# Substitutions in a minibinder against a gastropod MD-2-related protein

The target is an MD-2-related lipid-recognition domain-containing protein from Gastropoda.

Target sequence: MATVFVFLLTIVSGVFSEHTKLEWTDCGTDPAYFTINKVDVSPMPIEVPGDIALTVGAVSNKTVTQGDIKISVKRHTFIGDITIPCLFHVGSCEYKDTCTLLDRMEKENWAGIMGGIGTQVRGLLSSIGITSFCNIQARSLDVQSYKLKLPPIPSILSFFAEGDYSAHVTATEAASGHQVACLDLKLSIKKHKDKTCTGWFCGRRRDLH

Starting binder sequence: GLPEDLIQEARDVFKEKVIRAVEEGDDKLAEQAIDAFEIFLEANGVNDDEYMRKFRIEMAEKAQEIREAQ

All structures and binding effects described here are computed predictions, not measurements.

## N44->F

Problem: The starting binder is the first parent sequence, the best so far against which a design is compared. Its N44, on helix 2, touches target T83 and hydrogen-bonds to that residue's backbone. Assume N44->F is introduced. Is binding predicted to drop?

Solution: Yes, sharply. The design has no reliable bound position. Phenylalanine cannot supply the hydrogen bond, and its ring may fit poorly against the target strand.

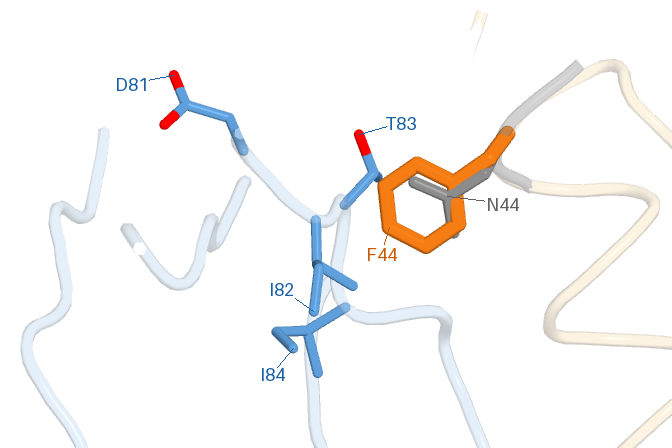
N44->F overlaid on the parent structure near target I82 and T83, with the old side chain gray, the new one orange and target residues blue. The close-ups each come from a single predicted structure, whose polar contacts are dashed; the text goes by what most predictions agree on, which may be fewer bonds.

## A36->D and I39->N

Problem: On binder helix 2, A36 rests against target L87, and I39 against P85 and L87. Is predicted binding better after A36->D and I39->N, or not?

Solution: It is far worse, and no convincing complex emerges. Polar groups are probably costly to bury on this nonpolar loop, though neither substitution can be blamed individually.

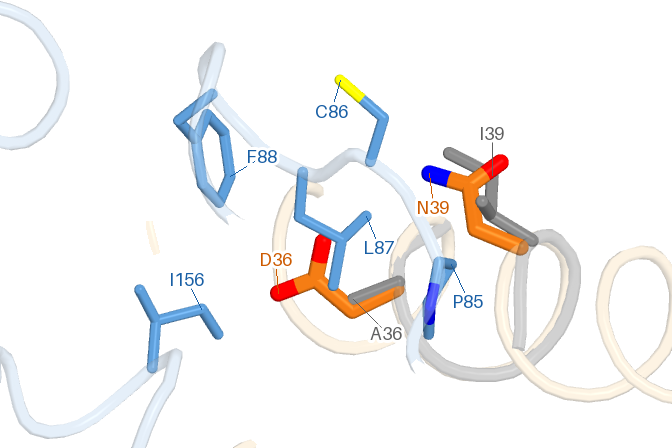
A36->D and I39->N overlaid on the parent structure near target P85, L87 and F88.

## E9->R and N44->Y

Problem: Binder E9, on helix 1, grazes target F159, while binder N44 bonds to the target's T83 backbone. How would E9->R with N44->Y change the interaction?

Solution: The pair is predicted to weaken it greatly, leaving the binder's placement uncertain. The result resembles N44->F, suggesting that a ring is unwelcome at 44, although arginine may also contribute.

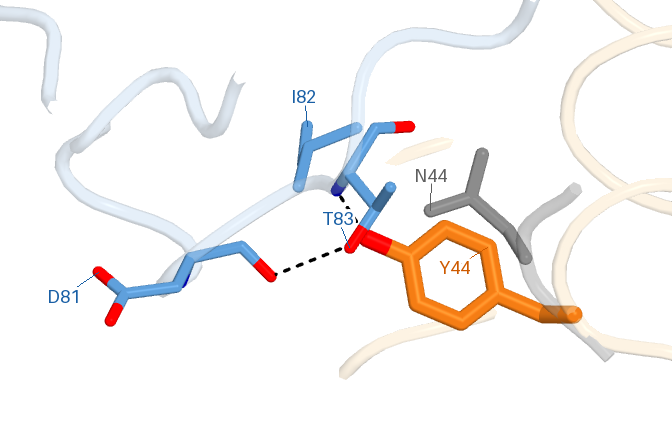
N44->Y beside target D81, I82 and T83.

## F40->L

Problem: Binder F40, on helix 2, sits among target I82, P85, F159 and F160. Assume F40->L is introduced. Is binding predicted to drop?

Solution: No, it is predicted to rise, and this design becomes the parent sequence. Leucine retains target P85 and F159, and binder F14 now reaches F159 too. A smaller nonpolar side chain may let its neighbors settle more comfortably against the target.

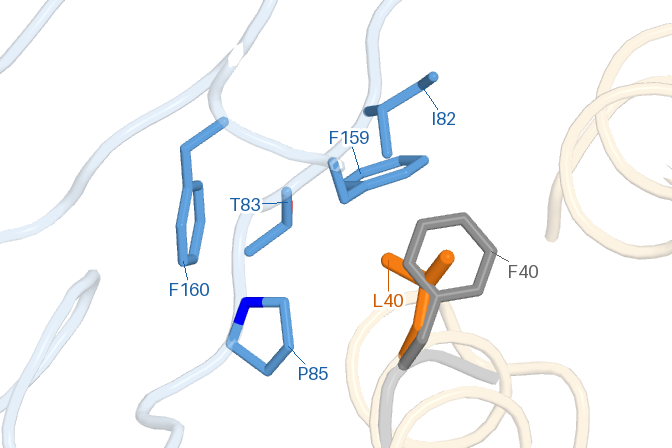
F40->L among target I82, P85, F159 and F160.

## L6->W

Problem: Binder L6, on helix 1, lies against target I79, G80 and I82. Is predicted binding better after L6->W, or not?

Solution: It is much worse. Tryptophan keeps only target I82, and binder L2 loses its own contact with that residue. The large ring probably cannot follow the surface that leucine fits.

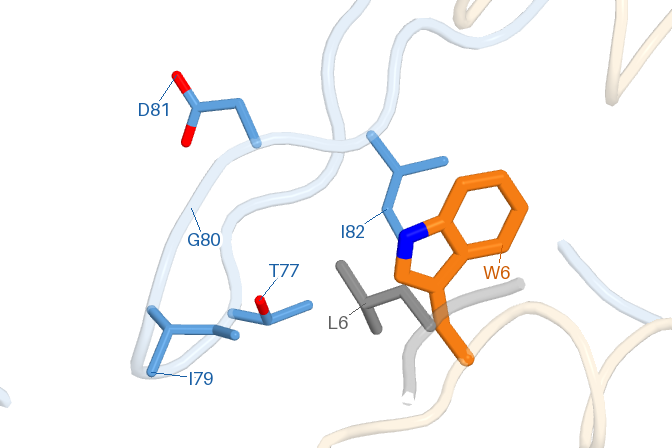
L6->W beside target I79, G80 and I82.

## L6->R and Q32->L

Problem: Binder L6 covers target I79, G80 and I82, while Q32 on binder helix 2 meets target F88. How would L6->R with Q32->L change the interaction?

Solution: It is expected to weaken severely, with no dependable binding arrangement. A charge between the target's isoleucines is a plausible cause, but the effect of Q32->L cannot be separated out.

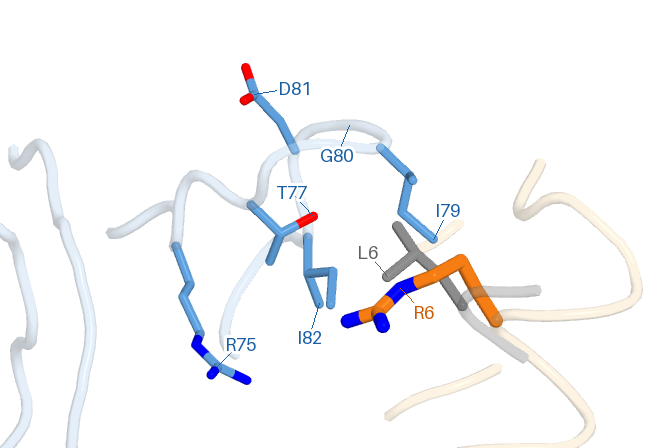
L6->R near target R75, I79, G80 and I82.

## F14->I

Problem: Binder F14, on helix 1, contacts target F159. Assume F14->I is introduced. Is binding predicted to drop?

Solution: Yes, by a wide margin, and the binder can no longer be placed with confidence. Isoleucine is also nonpolar, so this position seems to need the reach or flat shape of phenylalanine.

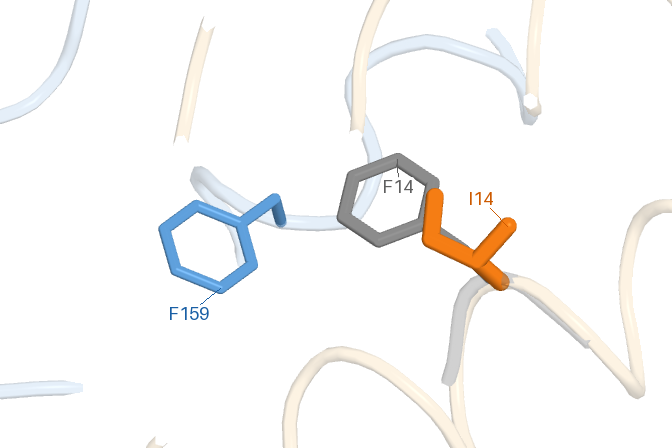
F14->I overlaid on the parent structure beside target F159.

## L6->M and L29->M

Problem: Binder L6 touches target I79, G80 and I82, while L29 on binder helix 2 only brushes target I156. Is predicted binding better after L6->M and L29->M, or not?

Solution: It is worse. M6 keeps target I79 and I82 but loses G80, while M29 makes firmer contact with target I156. A looser fit at 6, or the cost of ordering flexible methionines, may outweigh that gain.

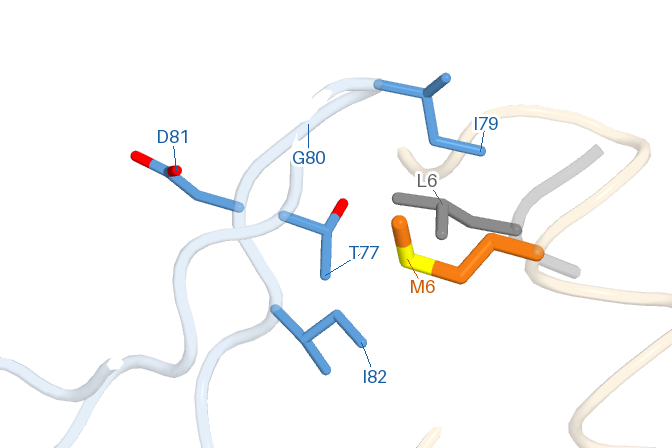
L6->M beside target I79, G80 and I82.

## K17->A and R20->E

Problem: On binder helix 1, K17 hydrogen-bonds to target S158 and the S155 backbone, while R20 has no lasting target contact. How would K17->A with R20->E change the interaction?

Solution: The pair is predicted to strengthen it, and both substitutions enter the parent sequence. A17 merely skims target S155 and I156, but E20 hydrogen-bonds to S155. Binder V13, A33 and A36 gain contacts with target S158, I156 and F88, respectively. Removing lysine may allow closer seating while glutamate supplies a replacement bond, though the credit belongs to the pair.

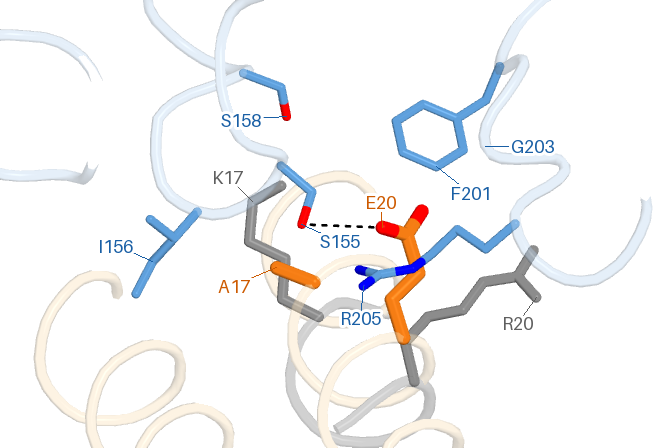
K17->A and R20->E near target S155, I156 and S158.

## L40->V

Problem: Binder L40 presses against target P85 and F159. Assume L40->V is introduced. Is binding predicted to drop?

Solution: Yes, it is predicted to drop. Valine keeps target P85 but trades F159 for F160. With phenylalanine also less favored here, leucine appears to offer enough reach without excess bulk.

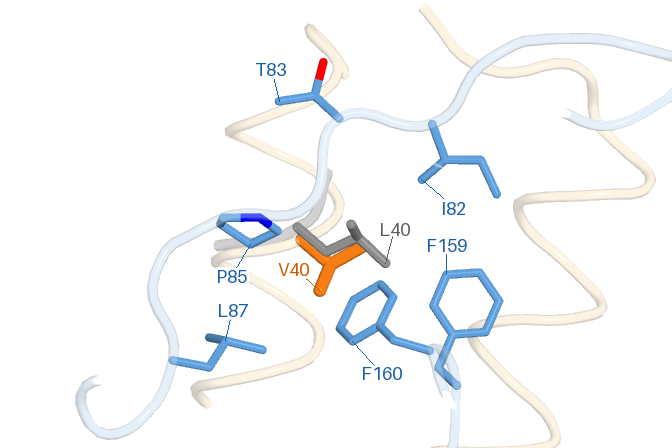
L40->V among target P85, F159 and F160.

## V13->S

Problem: Binder V13, on helix 1, leans on target S158 and F159. Is predicted binding better after V13->S, or not?

Solution: Better, yes, and S13 joins the parent sequence. Serine still touches target F159 and adds hydrogen bonds to S158 and the F159 backbone. Its small hydroxyl likely satisfies polar groups on this loop that valine can only cover.

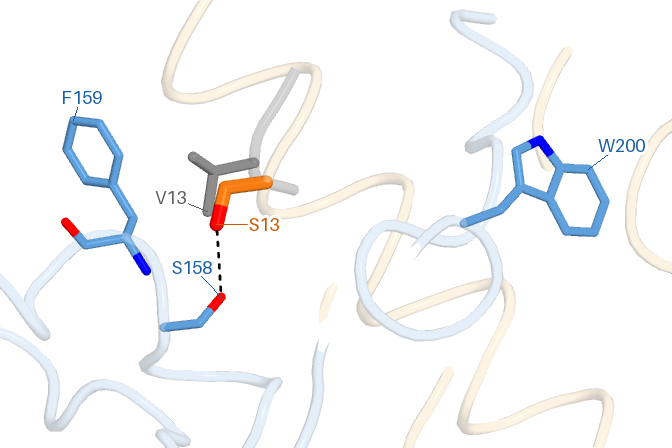
V13->S beside target S158 and F159.

## D5->L and E16->V

Problem: On binder helix 1, D5 scarcely reaches target I79, and E16 has no persistent target partner. How would D5->L with E16->V change the interaction?

Solution: Predicted binding stays about level, and the parent sequence is retained. L5 settles against target I79, while V16 remains unengaged. The added contact may be too peripheral to matter.

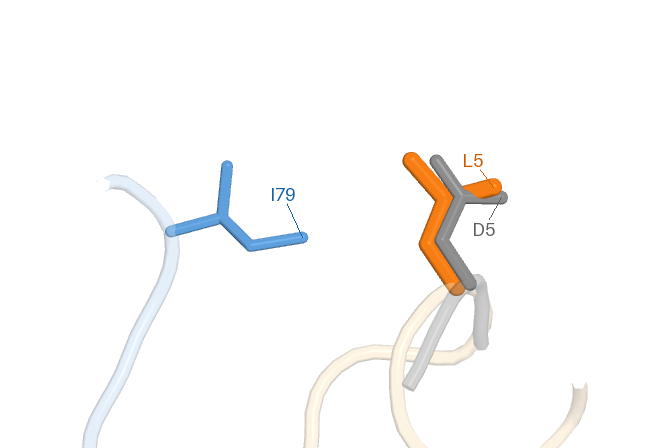
D5->L beside target I79.

## L6->A and F14->I

Problem: In the current parent sequence, L6 contacts target I79 and I82, and F14 contacts target F159 and F160. Assume L6->A and F14->I are introduced. Is binding predicted to drop?

Solution: Yes, steeply. A6 only grazes target I82 and F159, I14 only grazes target I156, and binder S13 loses its hydrogen bonds. Shrinking both side chains probably loosens helix 1, consistent with the result for F14->I alone.

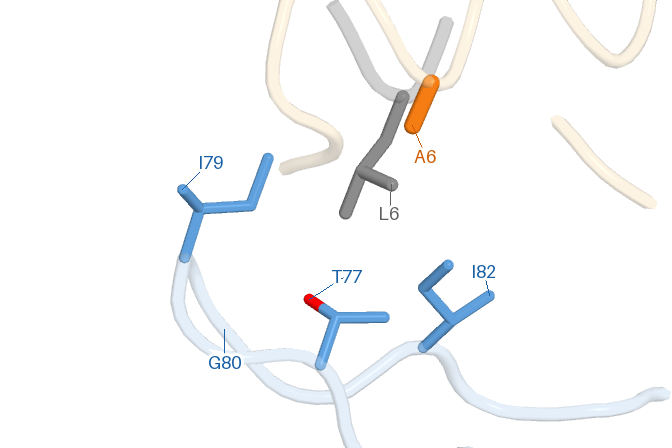
L6->A near target I79 and I82.

## L29->I

Problem: Binder L29 lies just within reach of target I156. Is predicted binding better after L29->I, or not?

Solution: It is essentially unchanged, so the parent sequence keeps L29. Isoleucine makes the same faint contact, suggesting that branching matters little at this edge of the interface.

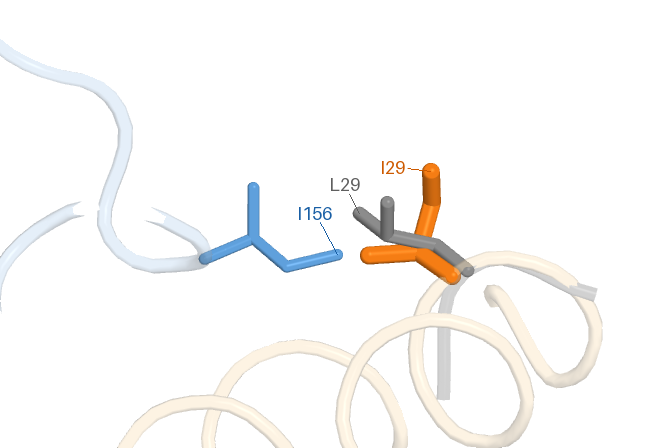
L29->I beside target I156.

## F14->Y and N44->E

Problem: Binder F14 meets target F159 and F160. Binder N44 touches target I82 and T83 and bonds to the T83 backbone. How would F14->Y with N44->E change the interaction?

Solution: It is predicted to become far weaker. Y14 touches target I156 and F159 and hydrogen-bonds to the I156 backbone, but leaves F160. E44 keeps target I82 and a T83 backbone bond, with less packing. Binder S13 loses its hydrogen bonds, and binder A33 loses target I156. The tyrosine hydroxyl may shift the fit against this loop, though glutamate could share the blame.

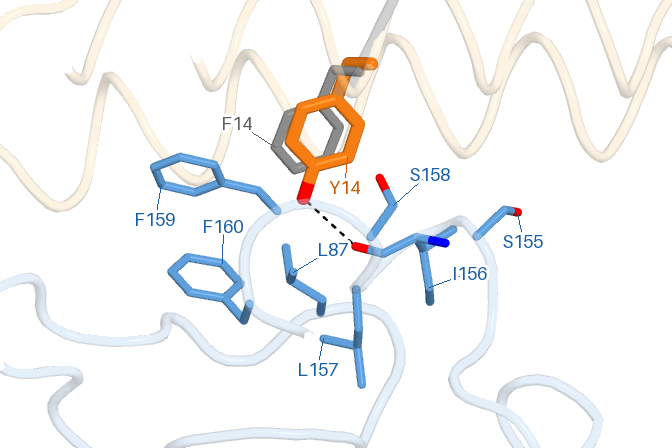
F14->Y near target I156, S158, F159 and F160.

## A36->L

Problem: Binder A36 nestles against target L87 and F88. Assume A36->L is introduced. Is binding predicted to drop?

Solution: Yes, it is predicted to fall. Leucine keeps both partners and adds target I156, which binder L29 now also engages. These contacts do not explain the loss, though crowding is a possibility.

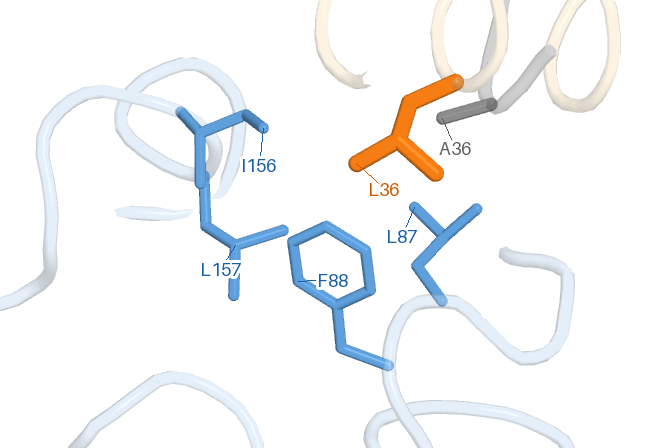
A36->L among target L87, F88 and I156.

## E9->D and L29->K

Problem: Binder E9 now forms a salt bridge with target R75 and rests on F159, while binder L29 brushes target I156. Is predicted binding better after E9->D and L29->K, or not?

Solution: It is about the same, and neither substitution is kept. The shorter D9 loses the salt bridge and only skims target F159, K29 still brushes target I156, and binder F14 loses its F159 contact. The salt bridge may be worth little, as is common where water competes for the charges.

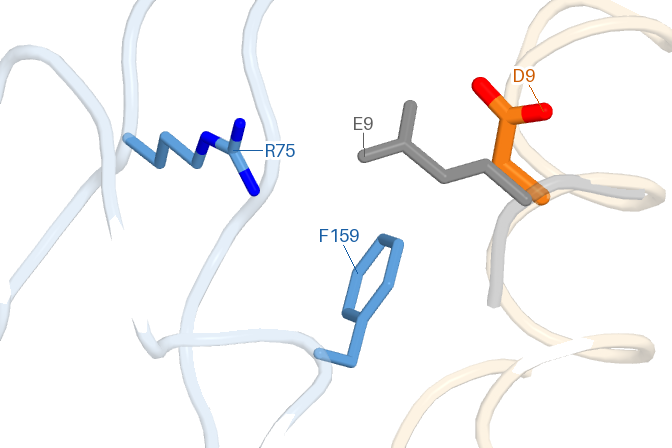
E9->D near target R75 and F159.

## A36->M and N44->M

Problem: Binder A36 touches target L87 and F88, while binder N44 lies against target I82 and T83 and bonds to the T83 backbone. How would A36->M with N44->M change the interaction?

Solution: The pair is predicted to weaken it drastically, and no trustworthy bound structure results. Methionine adds bulk at 36 and cannot replace the hydrogen bond at 44, so either change could be responsible.

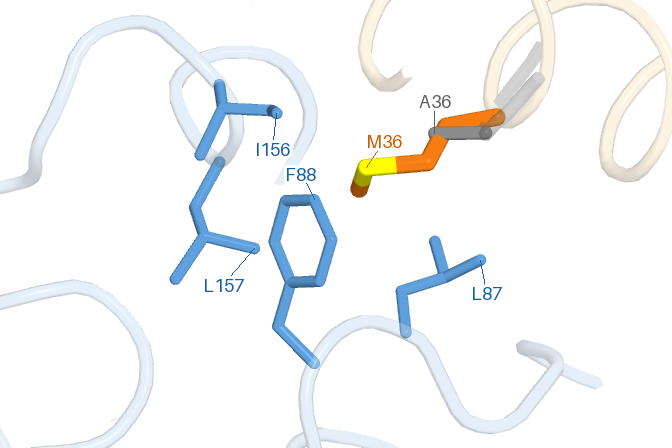
A36->M near target L87, F88 and I156.

## What this target wants from a binder

The best design overall carries V13->S, K17->A, R20->E and F40->L. It is predicted to bind far better than the starting binder, with a confidently modelled interface.

Final binder sequence: GLPEDLIQEARDSFKEAVIEAVEEGDDKLAEQAIDAFEILLEANGVNDDEYMRKFRIEMAEKAQEIREAQ

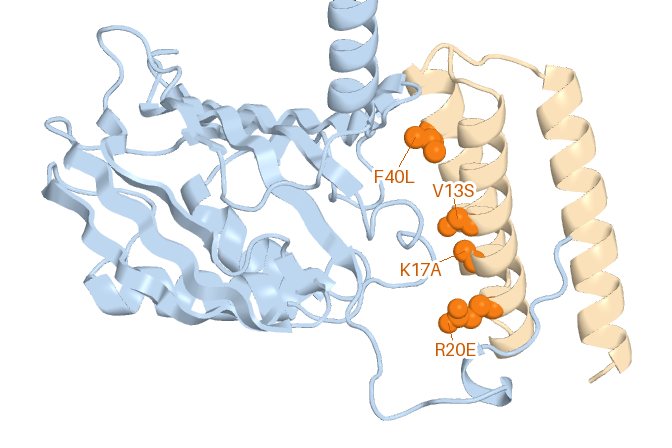
The whole final complex, with the target pale blue, the binder pale orange and the side chains from V13->S, K17->A, R20->E and F40->L as orange spheres.

The predictions favor nonpolar side chains of closely matched size. Leucine suits binder position 6 against target I79 and I82, phenylalanine suits 14 against target F159 and F160, and leucine suits 40 between those rings and target P85. A small A36 and a nonpolar I39 cover the target loop bearing P85, L87 and F88.

They also favor well-placed hydrogen bonds: serine at binder position 13 for target S158 and the F159 backbone, asparagine at 44 for the target's T83 backbone, and glutamate at 20, paired with alanine at 17, for target S155. Binder positions 5, 9, 16 and 29 appear more tolerant.

The predictions argue against tryptophan at 6, isoleucine at 14, extra bulk at 36, phenylalanine or valine at 40, an aromatic ring at 44, and polar residues at 36 and 39 together. Added contacts alone do not ensure better predicted binding, which seems to depend on each side chain fitting without displacing its neighbors.